# Mutations at the interface of a minibinder and a bacterial ABM domain

## The target surface

The binder covered a patch of helices and neighbouring loops on an ABM domain-containing protein from Bacteroidota, where aromatic and aliphatic side chains lay among charged ones. All structures and binding outcomes described here were computed, and none was measured.

Target sequence: MEKKVDTRGTVMAMATYKAKPGNEAALMQLVEKHLPALRELGLATDKTNYVAQAKDGTIIEVFEWTSTSAISAAHQHPAISAIWEKMILIGEFPPISTLAETQRPFPGFAMIG

Starting minibinder, 78 residues: SDEEAVERAIREGREIQLEYADDPQWAMGLTAKLFEPLSERELERAVEILAGHEGDEALRAVGRVAKVILREKRRLSQ

The two are predicted to dock like this:
């Protein structure tokens, strides 16, 4: 699906993080650092975010990028890229559509944090 | 062969970086899966090749991932 909406506004992110076996706590610590780091850099808005967990353990982080260019700025920023680099060593980013909850019209996820 | 595995990972990594340019976190994760099975020697060769292509933005991104995987493989082998 190609994104056709206005790219000059803020962007809702629905990020997913699934730990490799044995790395669940370490991945959660990285997720907990992720949004505060983005906010400190002005890359995410200060609106309320949601962190939840699917039944299979996948963490879902919902937050708001300040713009689409904030996404590429995060990729280029050493503090953020360091977090993402650690995440790829201990976990993966599954498409949200792989989660069983998304197969229902009203998916729900248990809130964490 | 070693060289074939390295060339495939680099080629496919570049394709991932171009296809998912709007989603760099996911592109990094998909690229990492290409390099994780490579031996330390294969990863060293990949990093060497990719260092010669830093003018190509997609290959530069692949090189960053390859370096992360190599560094971790070296750390685990100590």
């Amino acid at each position: 699906m190609e994104k056709k909406v206005d790219t000059r506004g803020t962007v809702m992110a629905m990020a997913t993080y699934k730990a490799k076996p044995g790395n669940e706590a370490a991945l959660m610590q990285l997720v907990e650092k992720h949004l505060p780091a983005l906010r400190e850099l002005g890359l995410a808005t200060d609106k309320t975010n949601y962190v939840a967990q699917a039944k299979d353990g996948t963490i879902i982080e919902v937050f708001e990028w300040t713009s689409t260019s904030a996404i590429s700025a995060a990729h280029q920023h050493p503090a953020i890229s360091a977090i993402w680099e650690k995440m790829i060593l201990i976990g993966e980013f599954p498409p949200i559509s792989t989660l069983a909850e998304t197969q229902r019209p009203f998916p729900g996820f248990a809130m964490i944090g | 062969s070693d060289e074939e595995a390295v060339e495939r990972a680099i080629r496919e990594g570049r394709e991932i970086q171009l296809e998912y340019a709007d989603d760099p976190q996911w592109a990094m994760g998909l690229t990492a899966k290409l390099f994780e099975p490579l031996s330390e020697r294969e990863l060293e060769r990949a990093v060497e090749i990719l260092a010669g292509h830093e003018g190509d933005e997609a290959l530069r991104a692949v090189g960053r991932v390859a370096k992360v995987i190599l560094r971790e493989k070296r750390r685990l082998s100590q």

Helix 2 of the binder lay against the target's Ile71, His75, Trp84, Glu85 and Ile88, and reached the loop residues Lys20, Glu92, Phe93 and Pro95. Helix 4 met the target's Glu85 and Leu89. Each mutant was made from, and compared with, the current lead, which was initially the starting design.

## The margins of the site

E72D shortened a glutamate in binder helix 4 that rested against the target's Leu89. The mutant was predicted to bind worse. Asp72 still reached Leu89, so the contacts offered no clear explanation, although aspartate generally suits a helix less well than glutamate does.

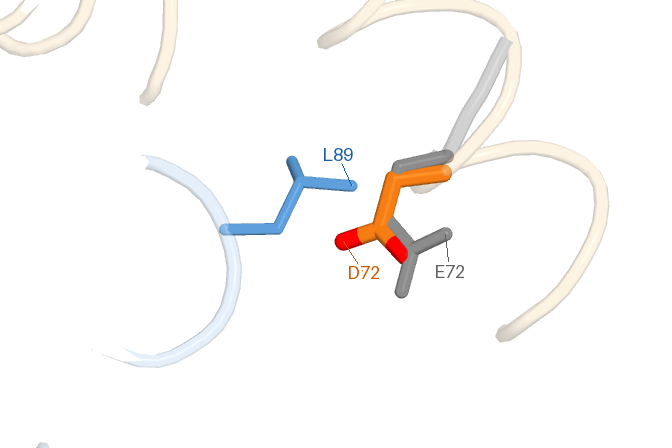
E72D beside the target's Leu89, with the old side chain in gray, the new one in orange and target residues in blue. Only one of the repeated predictions is pictured each time, with dashes for its possible hydrogen bonds; the description keeps to bonds found in a majority of the models.

E36K reversed the charge of a helix 2 residue that formed a salt bridge with the target's Lys20. The modelled interface deteriorated. Lys36 made a hydrogen bond to the backbone of target Ile88 but placed its positive charge near Lys20, and this exchange of attraction for repulsion probably outweighed the new bond.

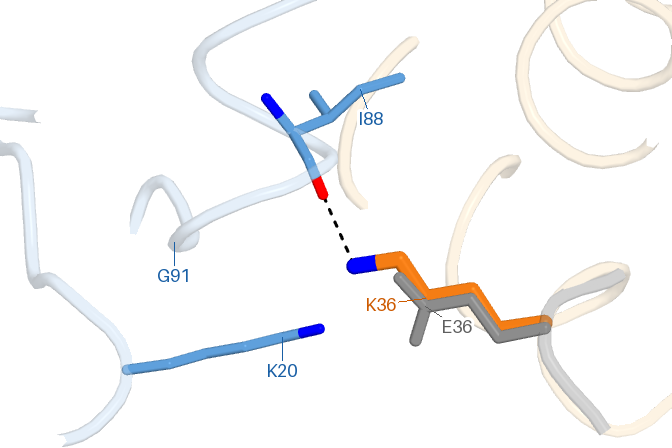
E36K with target residues Lys20, Ile88 and Gly91.

W26Y and E40L were introduced together. Binder Trp26 lay against the target's Pro95, whereas Glu40, in helix 3, had no persistent target contact. The double mutant was predicted to bind better and became the current lead. Tyr26 kept the contact with Pro95, a favourable type of pairing between an aromatic ring and proline, while Leu40 stayed clear of the target. Elsewhere, binder Val68 gained a contact with target Ile88. The benefit could not be assigned to either mutation alone.

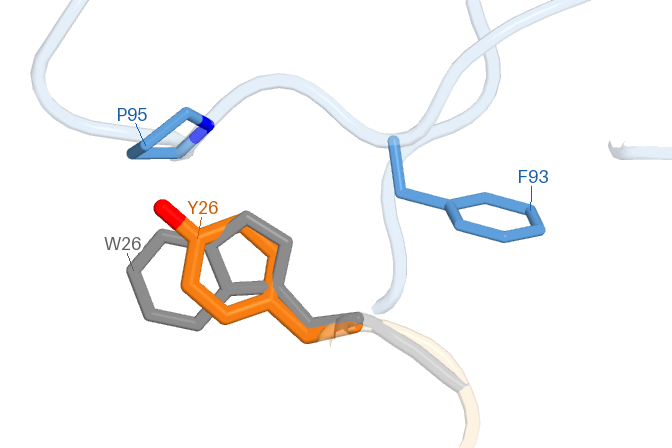
W26Y with target residues Phe93 and Pro95.

## Helices 2 and 4 along the nonpolar patch

P24F put an aromatic ring in place of the helix 2 proline that nestled against the target's Ile71, His75 and Trp84. Predicted binding weakened. Phe24 touched Ile71, Ser72 and His75 but not Trp84, suggesting that the larger ring could not settle where the compact proline had.

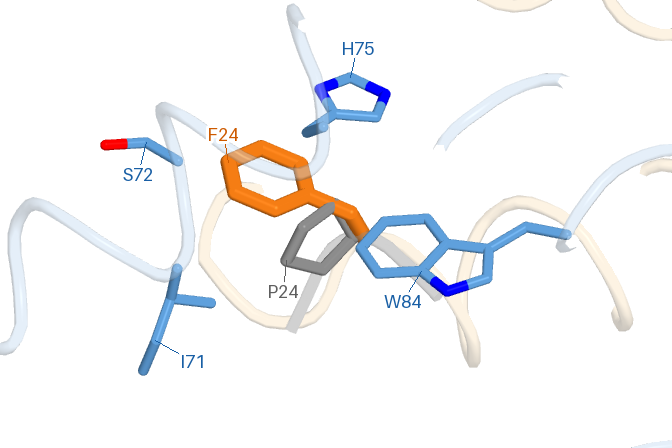
P24F with target residues Ile71, Ser72, His75 and Trp84.

Q25E converted an amide to an acid at the next position, where the binder's glutamine leaned on the target's Trp84 and Phe93. This mutant was predicted to bind more weakly. Glu25 retained both partners, but binder Val68 lost its contact with Ile88. A charge may have been costly beside these aromatic rings, where it would have to give up some of its surrounding water.

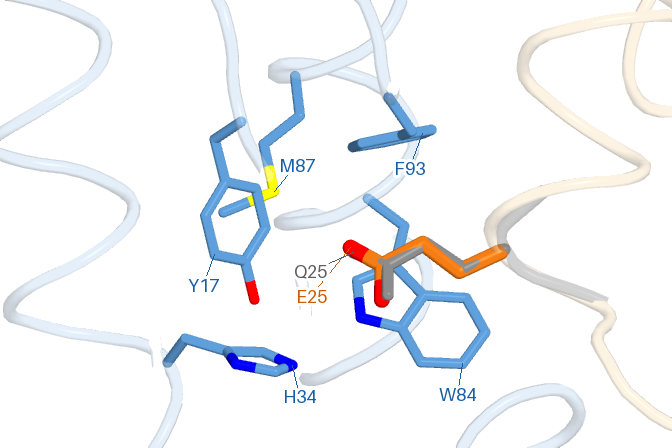
Q25E with target residues Tyr17, His34, Trp84, Met87 and Phe93.

V65I enlarged a helix 4 valine that only grazed the target's Ile88. The modelled interface deteriorated. Ile65 remained equally marginal, and the contact between binder Val68 and Ile88 disappeared. The extra bulk may have disturbed the neighbouring fit while adding little of its own.

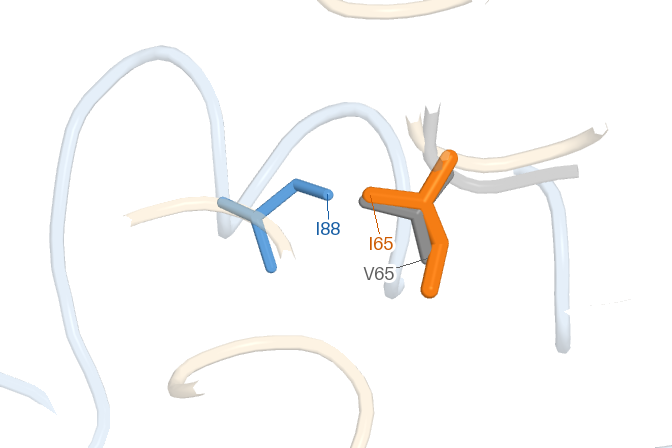
V65I beside the target's Ile88.

Q25N kept the amide that faced target Trp84 and Phe93 but shortened its side chain by one carbon. The mutant was predicted to bind far worse. Asn25 still met both rings, yet binder Pro24 separated from Trp84 and binder Met28 from Glu85. The shorter residue, which is also less suited to helices, may have shifted this stretch of helix 2.

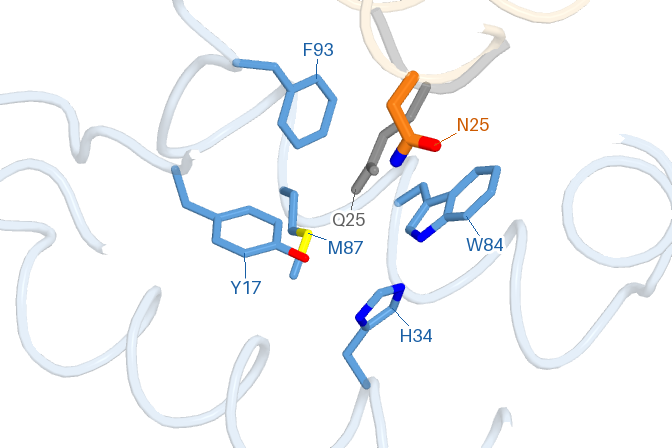
Q25N with target residues Tyr17, His34, Trp84, Met87 and Phe93.

The next mutant combined P24H, at the proline touching target Ile71, His75 and Trp84, with V65I, at the valine on the fringe of Ile88. It was predicted to bind more weakly. His24 kept only His75, and Ile65 now lay against Ile88 while Val68 lost that contact. The reduced packing at position 24 plausibly contributed, but V65I had been unfavourable by itself, so the histidine's share was uncertain.

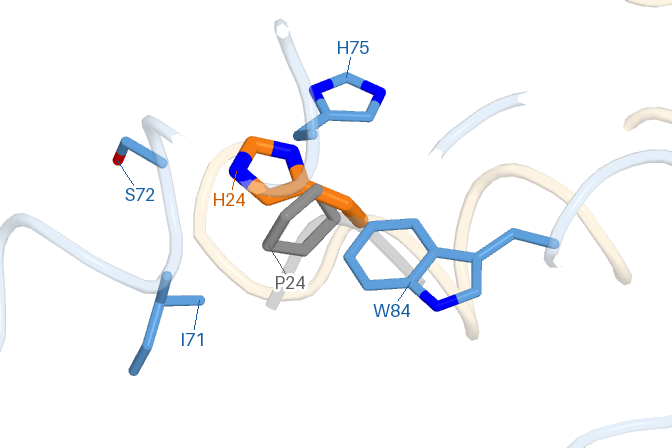
P24H with target residues Ile71, Ser72, His75 and Trp84.

M28D and E72R together replaced the helix 2 methionine that spanned the target's Trp84, Glu85 and Ile88 and the helix 4 glutamate beside Leu89. Predicted binding was far worse. No reliable placement of the binder emerged, so new contacts could not be assigned. A short acid would be expected to suit a largely nonpolar site next to Glu85 poorly, although the effect of Arg72 was not separated from it.

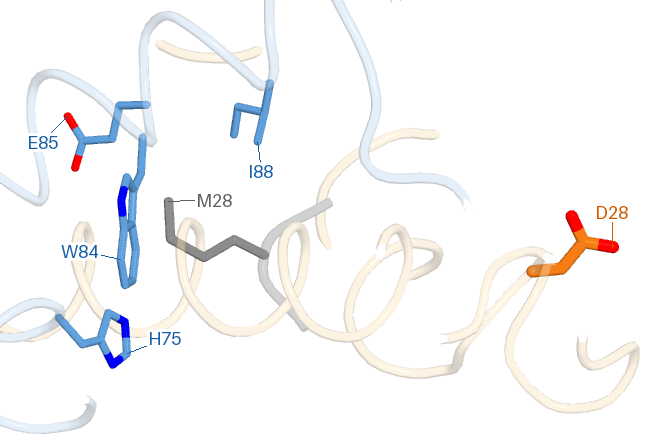
M28D, laid onto the earlier design's pose, with target residues His75, Trp84, Glu85 and Ile88.

P24N placed a small polar residue where binder Pro24 met the target's Ile71, His75 and Trp84. The modelled interface deteriorated sharply. Asn24 touched His75 and formed a hydrogen bond with it, but lost Ile71 and Trp84. The bond apparently could not replace the nonpolar packing. Every replacement tried here had lost Trp84, consistent with a need for proline's particular shape.

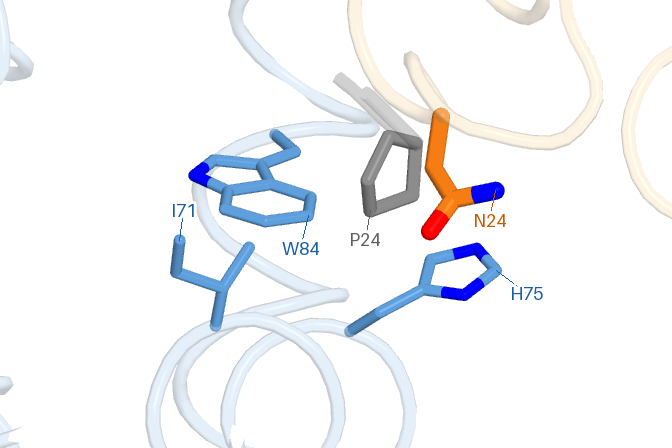
P24N with target residues Ile71, His75 and Trp84.

Q25K was paired with E72W, altering the glutamine against target Trp84 and Phe93 and the glutamate against Leu89. The pair was predicted to bind worse. Lys25 kept its aromatic neighbours and reached target Tyr17, to which it formed a hydrogen bond, while Trp72 stayed on Leu89. However, binder Tyr26 lost Pro95 and Val68 lost Ile88. These losses may have outweighed the gain, though neither mutation could be singled out as the cause.

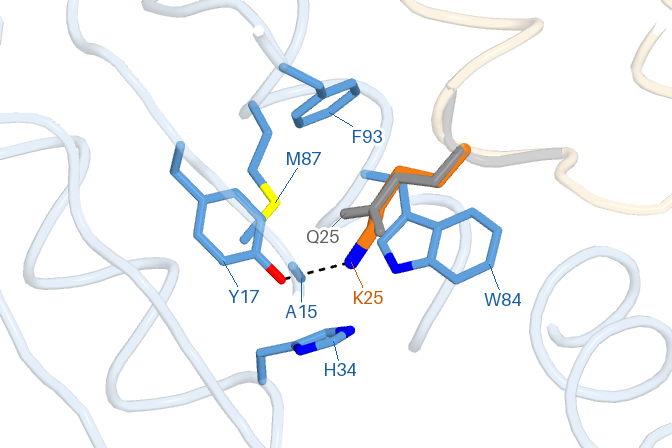
Q25K with target residues Ala15, Tyr17, His34, Trp84, Met87 and Phe93.

## The helix 4 face

V68R substituted a long, charged side chain for the binder valine seated among the target's Glu85, Ile88 and Leu89. The mutant was predicted to bind far more weakly, and its position on the target could not be modelled with confidence. Although Glu85 offered an opposite charge, arginine was probably too large and polar for the space beside Ile88 and Leu89.

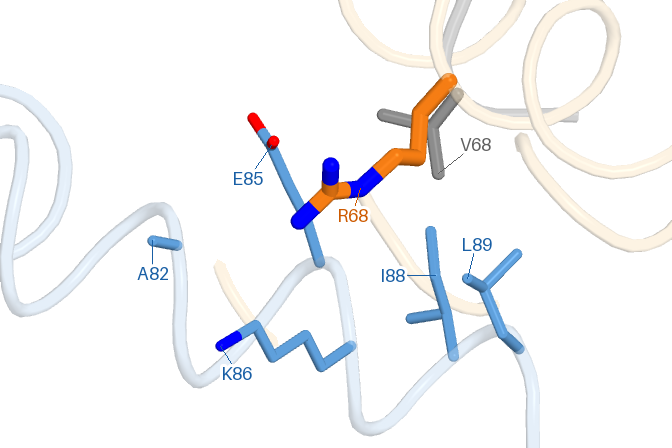
V68R with target residues Ala82, Glu85, Lys86, Ile88 and Leu89.

I69F changed the adjacent binder residue, an isoleucine that only brushed the target's Leu89. The modelled interface improved, and this mutant became the current lead. Phe69 lay against both Ile88 and Leu89. Its ring probably covered nonpolar surface that the isoleucine had been too short to reach.

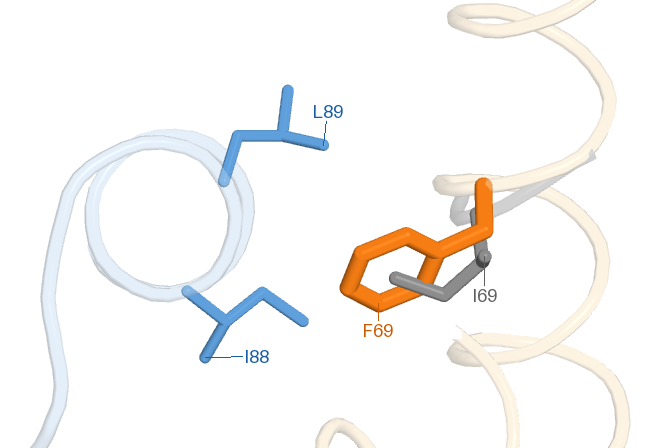
I69F with target residues Ile88 and Leu89.

## The surroundings of target Trp84 and His75

Q25E was combined with M28V in helix 2, where Gln25 touched the target's Trp84 and Phe93, and Met28 touched Trp84, Glu85 and Ile88. This mutant was predicted to bind far worse. Glu25 kept its partners, whereas Val28 met His75 and Ile88 and no longer reached Trp84 or Glu85. Q25E alone had caused a smaller decline in an earlier lead, which suggested that the short, branched valine added to the penalty.

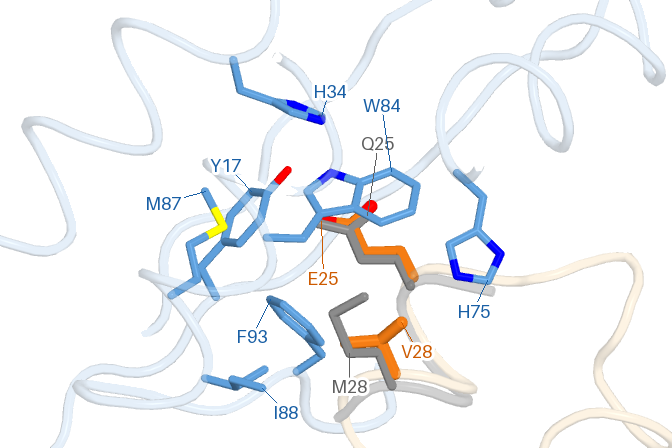
Q25E and M28V with target residues Tyr17, His34, His75, Trp84, Met87, Ile88 and Phe93.

Q25M exchanged the same glutamine, against target Trp84 and Phe93, for a nonpolar residue of similar length. Predicted binding was essentially unchanged, and the current lead was retained. Met25 added a contact with target Tyr17, while binder Met28 lost Glu85 and binder Lys33 no longer lay against Glu92. Gains and losses may have balanced. Across the mutants at this position, length and a lack of charge seemed to matter more than the amide itself.

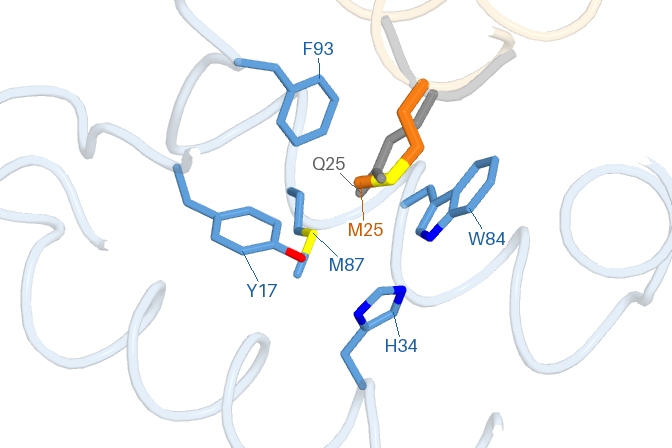
Q25M with target residues Tyr17, His34, Trp84, Met87 and Phe93.

A61D added an acid at a helix 4 position with no lasting target contact. The mutant was predicted to bind more tightly and became the current lead. Asp61 made only glancing contact with the target's His75, too little to explain the result. In this model, binder Arg64 formed hydrogen bonds to His75, including its backbone. The aspartate may have helped to orient that arginine, but this was not established.

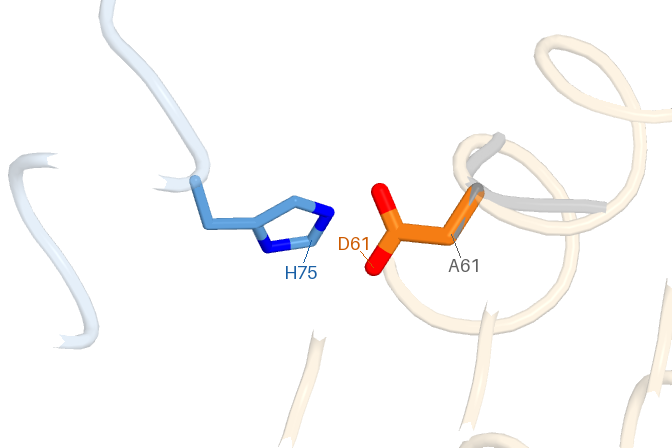
A61D beside the target's His75.

## The overall best design

The best design carried W26Y, E40L, A61D and I69F. It was predicted to bind far better than the starting design, and its interface was modelled with confidence. Besides the Arg64 hydrogen bonds, it showed a salt bridge between binder Arg71 and target Glu85 that the starting model lacked.

Final sequence: SDEEAVERAIREGREIQLEYADDPQYAMGLTAKLFEPLSLRELERAVEILAGHEGDEALRDVGRVAKVFLREKRRLSQ

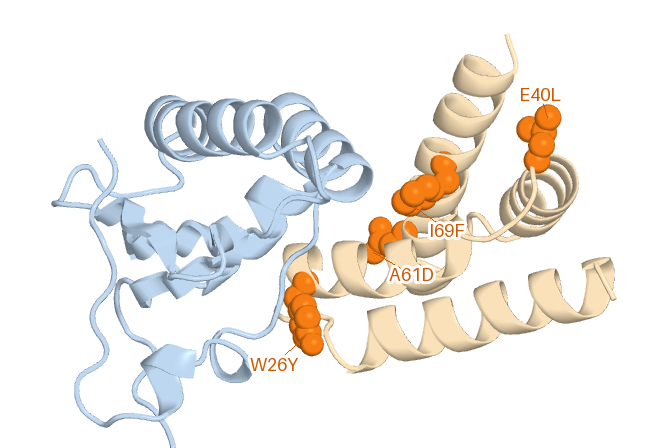
The final complex, with the target in pale blue, the binder in pale orange and side chains that differ from the start as orange spheres.

## What the target favoured

The predictions favoured close nonpolar packing over the target's Trp84, Ile88 and Leu89. On binder helix 2, this meant a compact proline at position 24, a long, uncharged glutamine or methionine at 25 and a long, nonpolar methionine at 28, with an aromatic ring at 26 facing target Pro95. On helix 4, it meant valine at 65 and 68 and the greater reach of phenylalanine at 69.

Around this core, the best model paired binder Glu36 with target Lys20, Lys33 with Glu92, Arg71 with Glu85, and Arg64 with His75. Aspartate was preferred to alanine at binder position 61, and glutamate to aspartate at 72.

The predictions argued against a positive charge near target Lys20, charged or shortened side chains at binder positions 25 and 28, and added bulk at 24, 65 or 68. No mutant that traded established packing or a salt bridge for a new hydrogen bond was predicted to bind better.